Researcher: The target is the UPF0235 protein KJ975_01490 from a Myxococcota bacterium: MWYAATEGSLTLEIKVFPKSPHSRLGPVDGGRLQVRIHAAPEDGAANAAVVALLARAFGVHQRAVTILLGQTSRMKSVRITGSSVDPAFFEEGFIDVKSK

The starting binder is a nanobody, numbered sequentially along its chain like the target: QVQLVESGGGLVQAGGSLKVSCAASGRTTSLIVMAWFRQAPGKEREFVSGILFQELSLYADSVKGRFTISRDNTKNTVSLQMDSLKPEDTAVYYCAATDPFIKRWSLASKYQYWGQGTQVTVSS

Which site are we discussing?

Modeller: A target surface combining helical residues Arg56, Ala57 and Ala88 to Glu91 with loop residues Gly59, Ser84 to Asp86 and Glu92 to Val97. The complexes are computer models, so every outcome is a prediction, not a measurement. Each round mutates the baseline, the best binder so far. The starting one has no reliable placement on the target.

Researcher: The first round combines Ile32Val in CDR1, Ser57Leu in CDR2 and Ser106Asn in CDR3, none with known contacts. Is predicted binding better, worse or the same?

Modeller: Worse. The variant also lacks a dependable pose, so no contacts explain why.

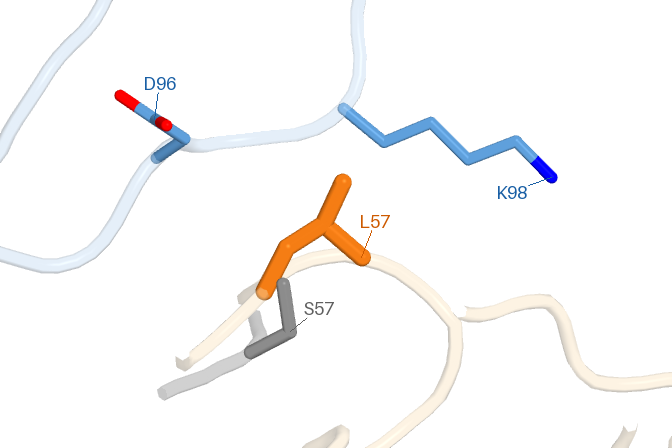
Ser57Leu with target Asp96 and Lys98, showing the old side chain in gray, the new in orange and target residues in blue. Each close-up shows one of several predicted models, with close polar atoms joined by dashes; the text counts only contacts that most of the models share.

Researcher: Summarise the predicted effect of Ser57Thr with Phe101Trp in CDR3.

Modeller: Reduced binding. The added methyl group and larger ring leave the binder unplaced.

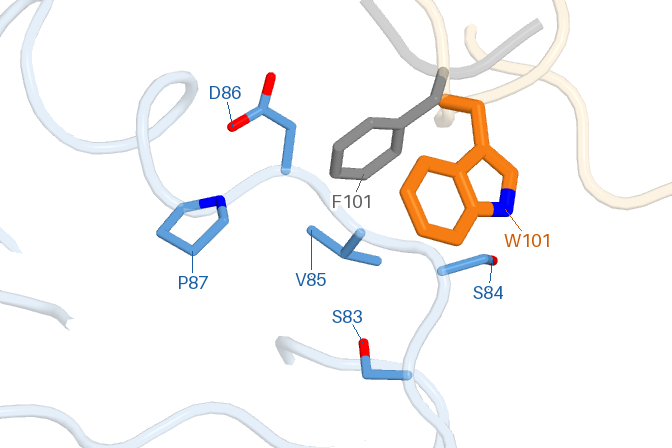
Phe101Trp with target Ser83 to Pro87.

Researcher: Are Leu52Ile and Phe53Trp in CDR2, plus Arg104Ile in CDR3, predicted to strengthen or weaken binding?

Modeller: To weaken it. This trades a charge for hydrophobic surface, but no credible interface emerges.

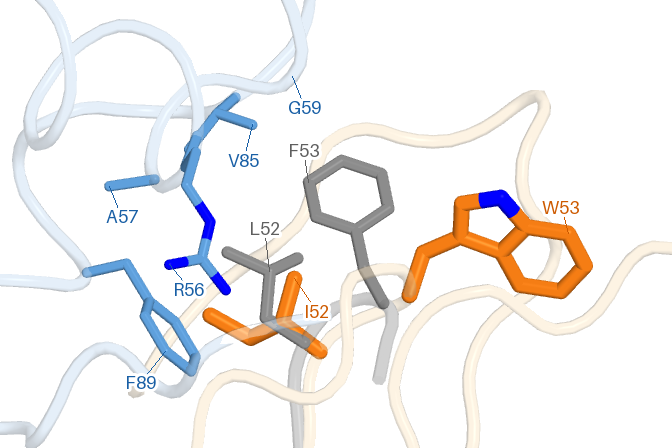
Phe53Trp and Leu52Ile with target Arg56, Ala57, Val85 and Phe89.

Researcher: Is the CDR2 set Phe53Tyr, Glu55Gln and Leu56Met a predicted improvement?

Modeller: No, a step backward. The pose remains too uncertain to suggest a cause.

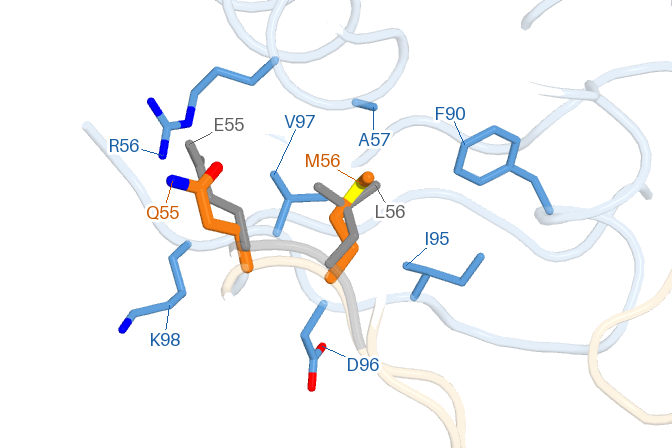
Leu56Met and Glu55Gln with target Arg56, Ala57, Phe90 and Ile95 to Lys98.

Researcher: What happens to binding with Phe101Trp and Lys103Arg, both in CDR3?

Modeller: It likely goes down, again without a trustworthy complex to inspect.

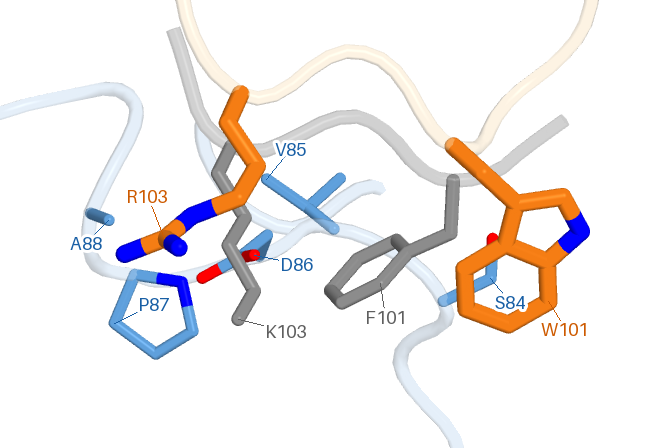
Lys103Arg and Phe101Trp with target Ser84 to Ala88.

Researcher: Is Ile32Val with Leu52Phe predicted to be better, worse or the same?

Modeller: Worse, and still unplaced. The starting sequence remains the baseline.

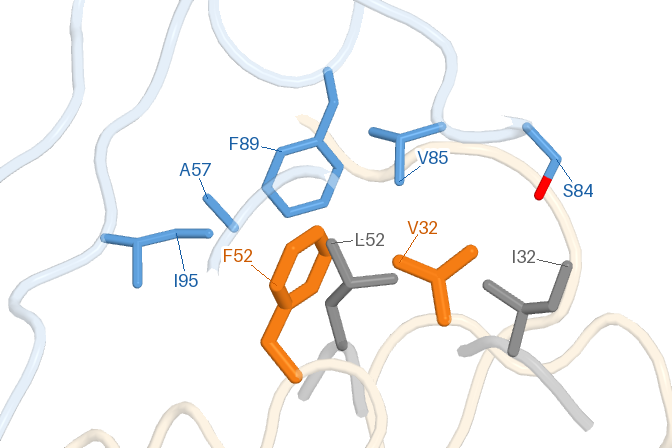
Leu52Phe and Ile32Val with target Ala57, Val85, Phe89 and Ile95.

Researcher: Summarise the prediction for Ser57Thr and Leu58Phe in CDR2 with Lys103Arg.

Modeller: Greatly enhanced binding, with a well-defined pose. All three enter the baseline. Binder Thr57 hydrogen-bonds to the backbone of target Asp96, including a backbone-to-backbone bond, and rests against target Lys98. Binder Phe58 lies against target Phe89 and Ile95, while binder Arg103 touches target Ala88 and forms a salt bridge with Asp86.

A ring suits that hydrophobic patch, and arginine complements the acid. Ser57Thr and Lys103Arg each appeared in a losing variant, which makes Phe58 a tempting explanation, but it is not tested alone.

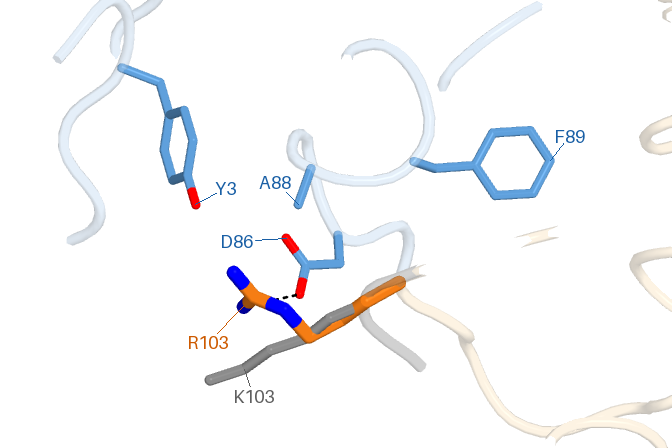
Lys103Arg with target Tyr3, Asp86, Ala88 and Phe89.

Researcher: Next come Gln54Asn in CDR2 and Phe101Trp. Binder Gln54 has no persistent contact, and Phe101 sits against target Ser84 and Val85. Are they predicted to strengthen or weaken binding?

Modeller: Neither; predicted binding stays about the same, as does the baseline. Binder Asn54 hydrogen-bonds to the target Ala57 backbone, and Trp101 covers target Val85, Asp86 and Phe89. Binder Leu56 reaches target Phe90, Trp105 reaches Ile95, and Arg103 pairs with Glu91. However, binder Leu52 loses target Phe90, and Phe53 loses Gly59 and Val85. The gains and losses may cancel.

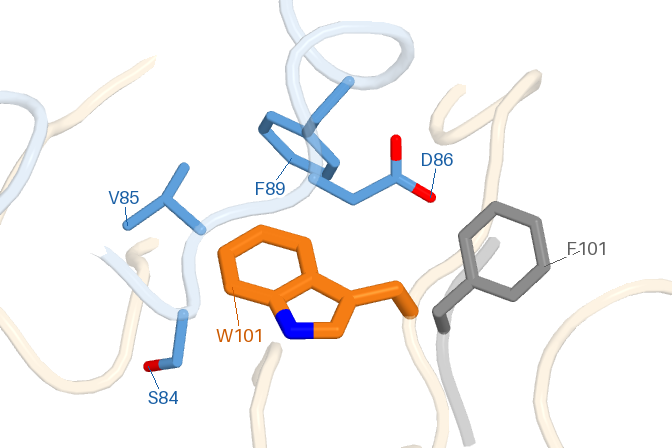
Phe101Trp with target Ser84, Val85, Asp86 and Phe89, the old binder laid onto the new pose.

Researcher: Binder Leu52 touches target Phe89 and Phe90, Leu56 touches Ala57, Ile95 and Val97, and Ser106 hydrogen-bonds to Glu92. Is Leu52Arg with Leu56Tyr and Ser106Tyr a predicted improvement?

Modeller: No, a large step backward, and the pose is lost. A charge beside the target's phenylalanines and bulky rings replacing smaller residues are all plausible culprits.

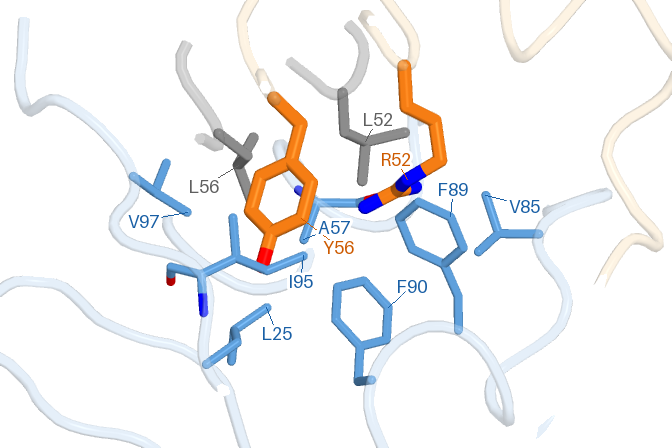
Leu56Tyr and Leu52Arg with target Ala57, Phe89, Phe90, Ile95 and Val97.

Researcher: Now Leu56Met, at that same hydrophobic contact, with Trp105Phe in CDR3. Binder Trp105 lies against target Phe89 and Glu92, hydrogen-bonding to the Phe89 backbone and, through its own backbone, to Glu92. What happens to binding?

Modeller: It likely falls sharply, with no reliable pose left. Phenylalanine lacks tryptophan's ring NH donor, and methionine lacks leucine's branched shape. Either could matter.

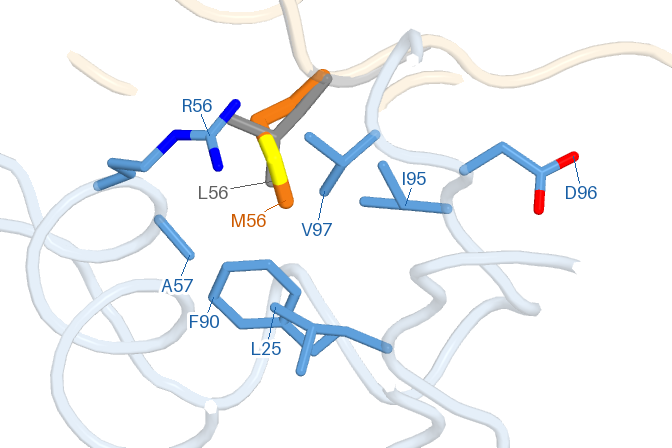
Leu56Met with target Ala57, Phe90, Ile95 and Val97.

Researcher: Leu52Val and Phe101Val shrink the binder residues touching target Phe89 and Phe90, and Ser84 and Val85, respectively. Is predicted binding better, worse or the same?

Modeller: Far worse, and the placement becomes uncertain. Shortening both may leave too little hydrophobic contact, though their shares cannot be separated.

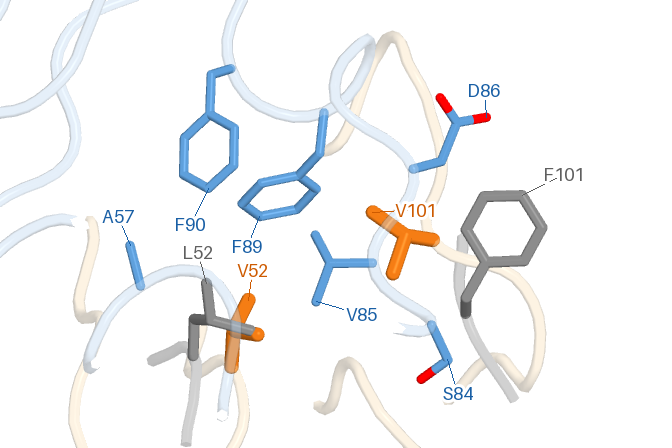
Phe101Val and Leu52Val with target Ser84, Val85, Phe89 and Phe90.

Researcher: Leu52Thr and Phe101Trp revisit those positions, joined by Phe53Tyr. Binder Phe53 touches the target's Phe58, Gly59 and Val85. Summarise the predicted consequence.

Modeller: Enhanced binding, and all three are kept. Binder Thr52 retains only target Phe89, Tyr53 has no lasting contact, and Trp101 spans target Val85, Asp86 and Phe89. Binder Leu56 gains target Phe90 and Trp105 gains Ile95. Meanwhile binder Val33 loosens from target Phe89, and Glu55 loses Val97 and its salt bridge to Arg56.

Threonine is about valine's size, so shortening position 52 cannot by itself explain the previous loss. The broad Trp101 ring may help, but it brought no net gain alongside Gln54Asn, so context seems to matter.

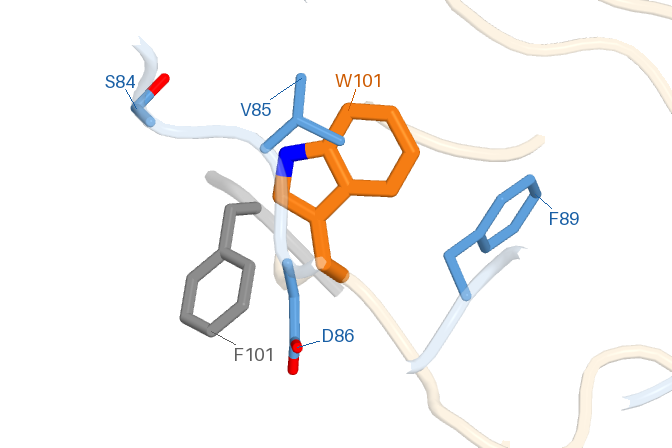
Phe101Trp with target Ser84, Val85, Asp86 and Phe89.

Researcher: Binder Leu56 now meets target Ala57, Phe90, Ile95 and Val97, and Trp101 has the contacts you just described. Are Leu56Tyr and Trp101Met predicted to strengthen or weaken binding?

Modeller: To weaken it greatly, leaving no clear pose. Tyrosine may fit poorly where leucine nestles, and methionine offers no flat aromatic face.

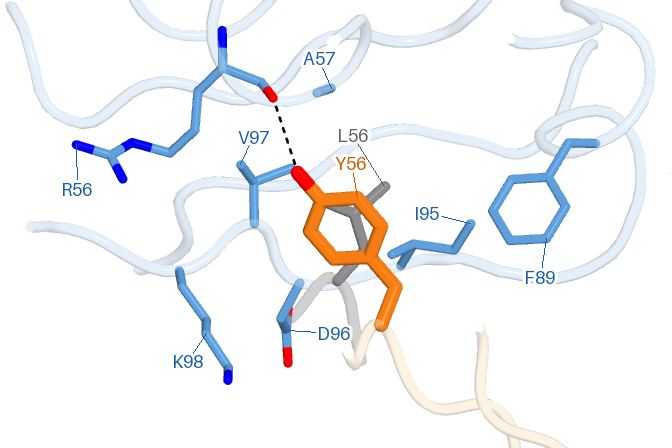
Leu56Tyr with target Ala57, Phe89, Ile95 and Val97.

Researcher: Take Val33Thr in CDR1, Leu56Asn and Arg103Phe. Binder Val33 grazes target Phe89, Leu56 fills its hydrophobic patch, and Arg103 rests on target Ala88. Is this a predicted improvement?

Modeller: No, a major setback, with the binder unplaced. Two hydrophobic contacts turn polar, and a positive charge disappears near target acids. Any of these could contribute.

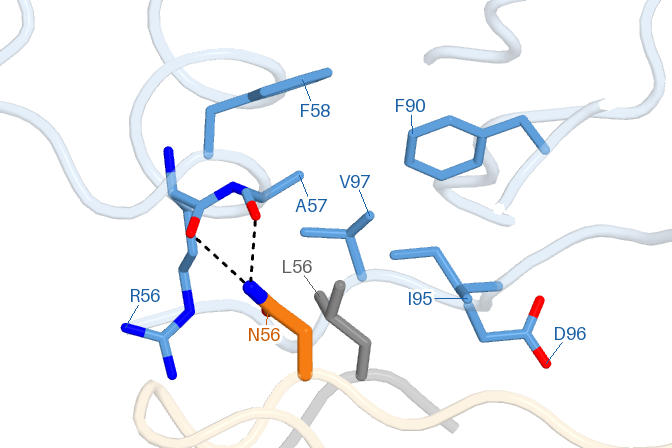
Leu56Asn with target Ala57, Phe90, Ile95 and Val97.

Researcher: What happens with Val33Ile alone, at that marginal contact with target Phe89?

Modeller: Binding likely goes up, and Ile33 joins the baseline. It now sits properly against target Phe89, and binder Trp101 gains a hydrogen bond to the target Ser84 backbone. This gain belongs to one mutation, probably because its extra carbon closes a small gap.

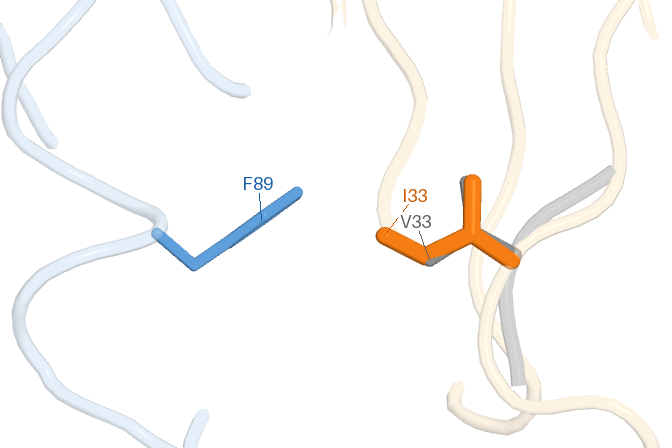
Val33Ile with target Phe89.

Researcher: Now Gln54Asn with Ile102Leu in CDR3. Binder Gln54 only brushes target Arg56, Ala57, Gly59 and Val85, and Ile102 skims Phe89. Is predicted binding better, worse or the same?

Modeller: Better, and both are carried forward. Binder Asn54 hydrogen-bonds to the target Ala57 backbone, while Leu102 still only skims Phe89. Binder Leu56 adds target Phe89, and Trp101 loses its bond to Ser84. The shorter amide may be better positioned, but it made the same bond earlier without a net gain, so it cannot take sole credit.

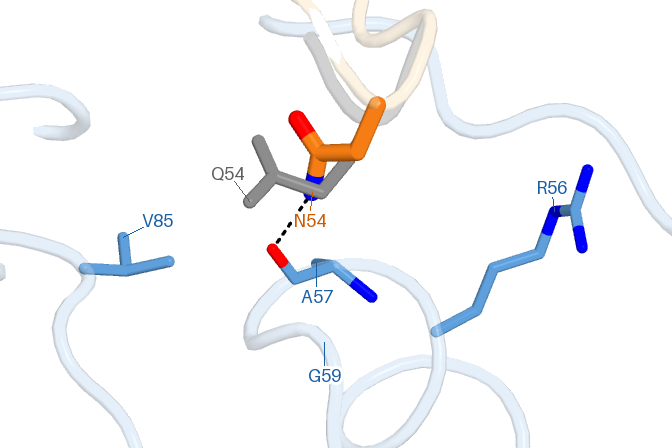
Gln54Asn with target Arg56, Ala57, Gly59 and Val85.

Researcher: Binder Trp105 covers target Phe89, Glu92, Gly93 and Ile95, keeping its hydrogen bonds to Phe89 and Glu92. Summarise the prediction for Trp105Met alone.

Modeller: Greatly reduced binding, and no dependable pose. Hydrophobicity alone seems insufficient here. The position probably needs tryptophan's broad ring, its NH donor or both, consistent with the loss involving Trp105Phe.

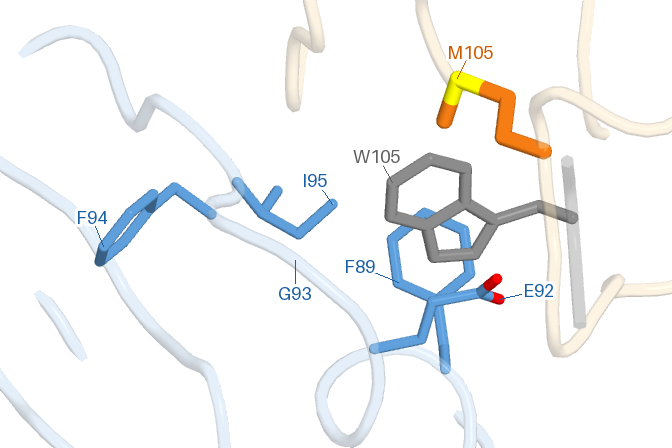
Trp105Met with target Phe89 and Glu92 to Ile95.

Researcher: Binder Leu56 touches target Ala57, Phe89, Phe90, Ile95 and Val97. Binder Phe58 touches target Phe89 and Ile95, and Arg104 just reaches Glu92. Are Leu56Ser, Phe58Tyr and Arg104Asp predicted to strengthen or weaken binding?

Modeller: To weaken it severely, and the pose is lost. Serine may leave a cavity, tyrosine brings a hydroxyl to a hydrophobic patch, and aspartate may repel target Glu92. None is isolated.

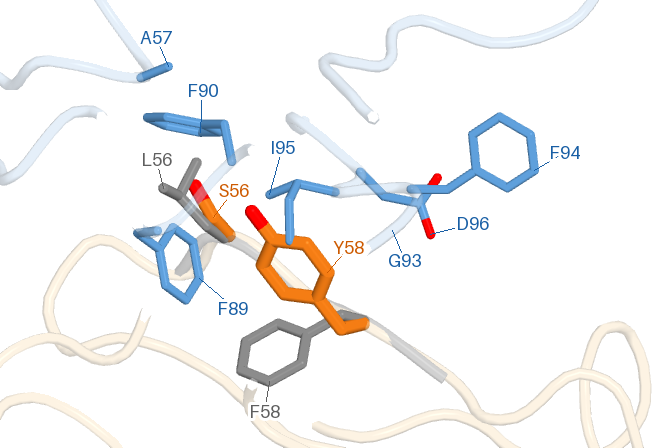
Leu56Ser and Phe58Tyr with target Ala57, Phe89, Phe90 and Ile95, the variant laid onto the earlier design's pose.

Researcher: Which design comes out best overall?

Modeller: The one carrying Val33Ile, Leu52Thr, Phe53Tyr, Gln54Asn, Ser57Thr, Leu58Phe, Phe101Trp, Ile102Leu and Lys103Arg. It has a confidently modelled interface and is predicted to bind far better than the start: QVQLVESGGGLVQAGGSLKVSCAASGRTTSLIIMAWFRQAPGKEREFVSGITYNELTFYADSVKGRFTISRDNTKNTVSLQMDSLKPEDTAVYYCAATDPWLRRWSLASKYQYWGQGTQVTVSS

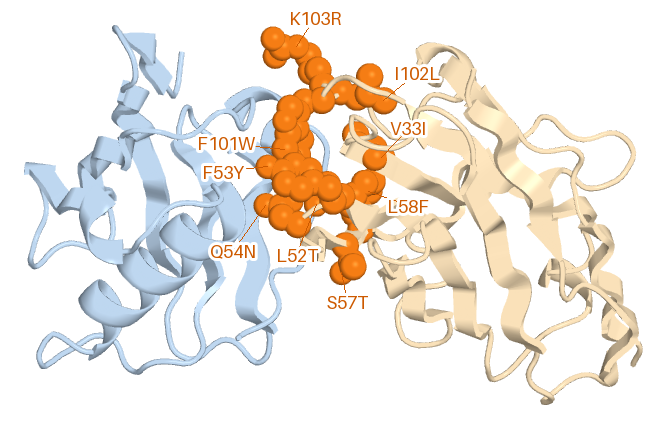
The whole final complex, with the target pale blue, the binder pale orange and side chains that differ from the start as orange spheres.

Researcher: What does this target want from a binder?

Modeller: The predictions favor close hydrophobic packing around target Phe89 and Ile95. Binder Leu56, Phe58 and Trp105 touch both, while Ile33, a small Thr52 and a broad Trp101 also meet Phe89. The clearest single-mutation evidence supports isoleucine over valine at 33 and tryptophan over methionine at 105.

Around that core, the favored design has polar partners: binder Asn54 for the target Ala57 backbone, Thr57 pairing backbones with Asp96, Ser106 bonding to Glu92, and a positive Arg103 bridging to Glu91.

The predictions argue against replacing binder Trp105 or Leu56, although Leu56 only ever changes alongside other residues. More tentatively, they disfavor small or flexible side chains at 101, a charge at 52, added polarity in the core, and an acid facing target Glu92.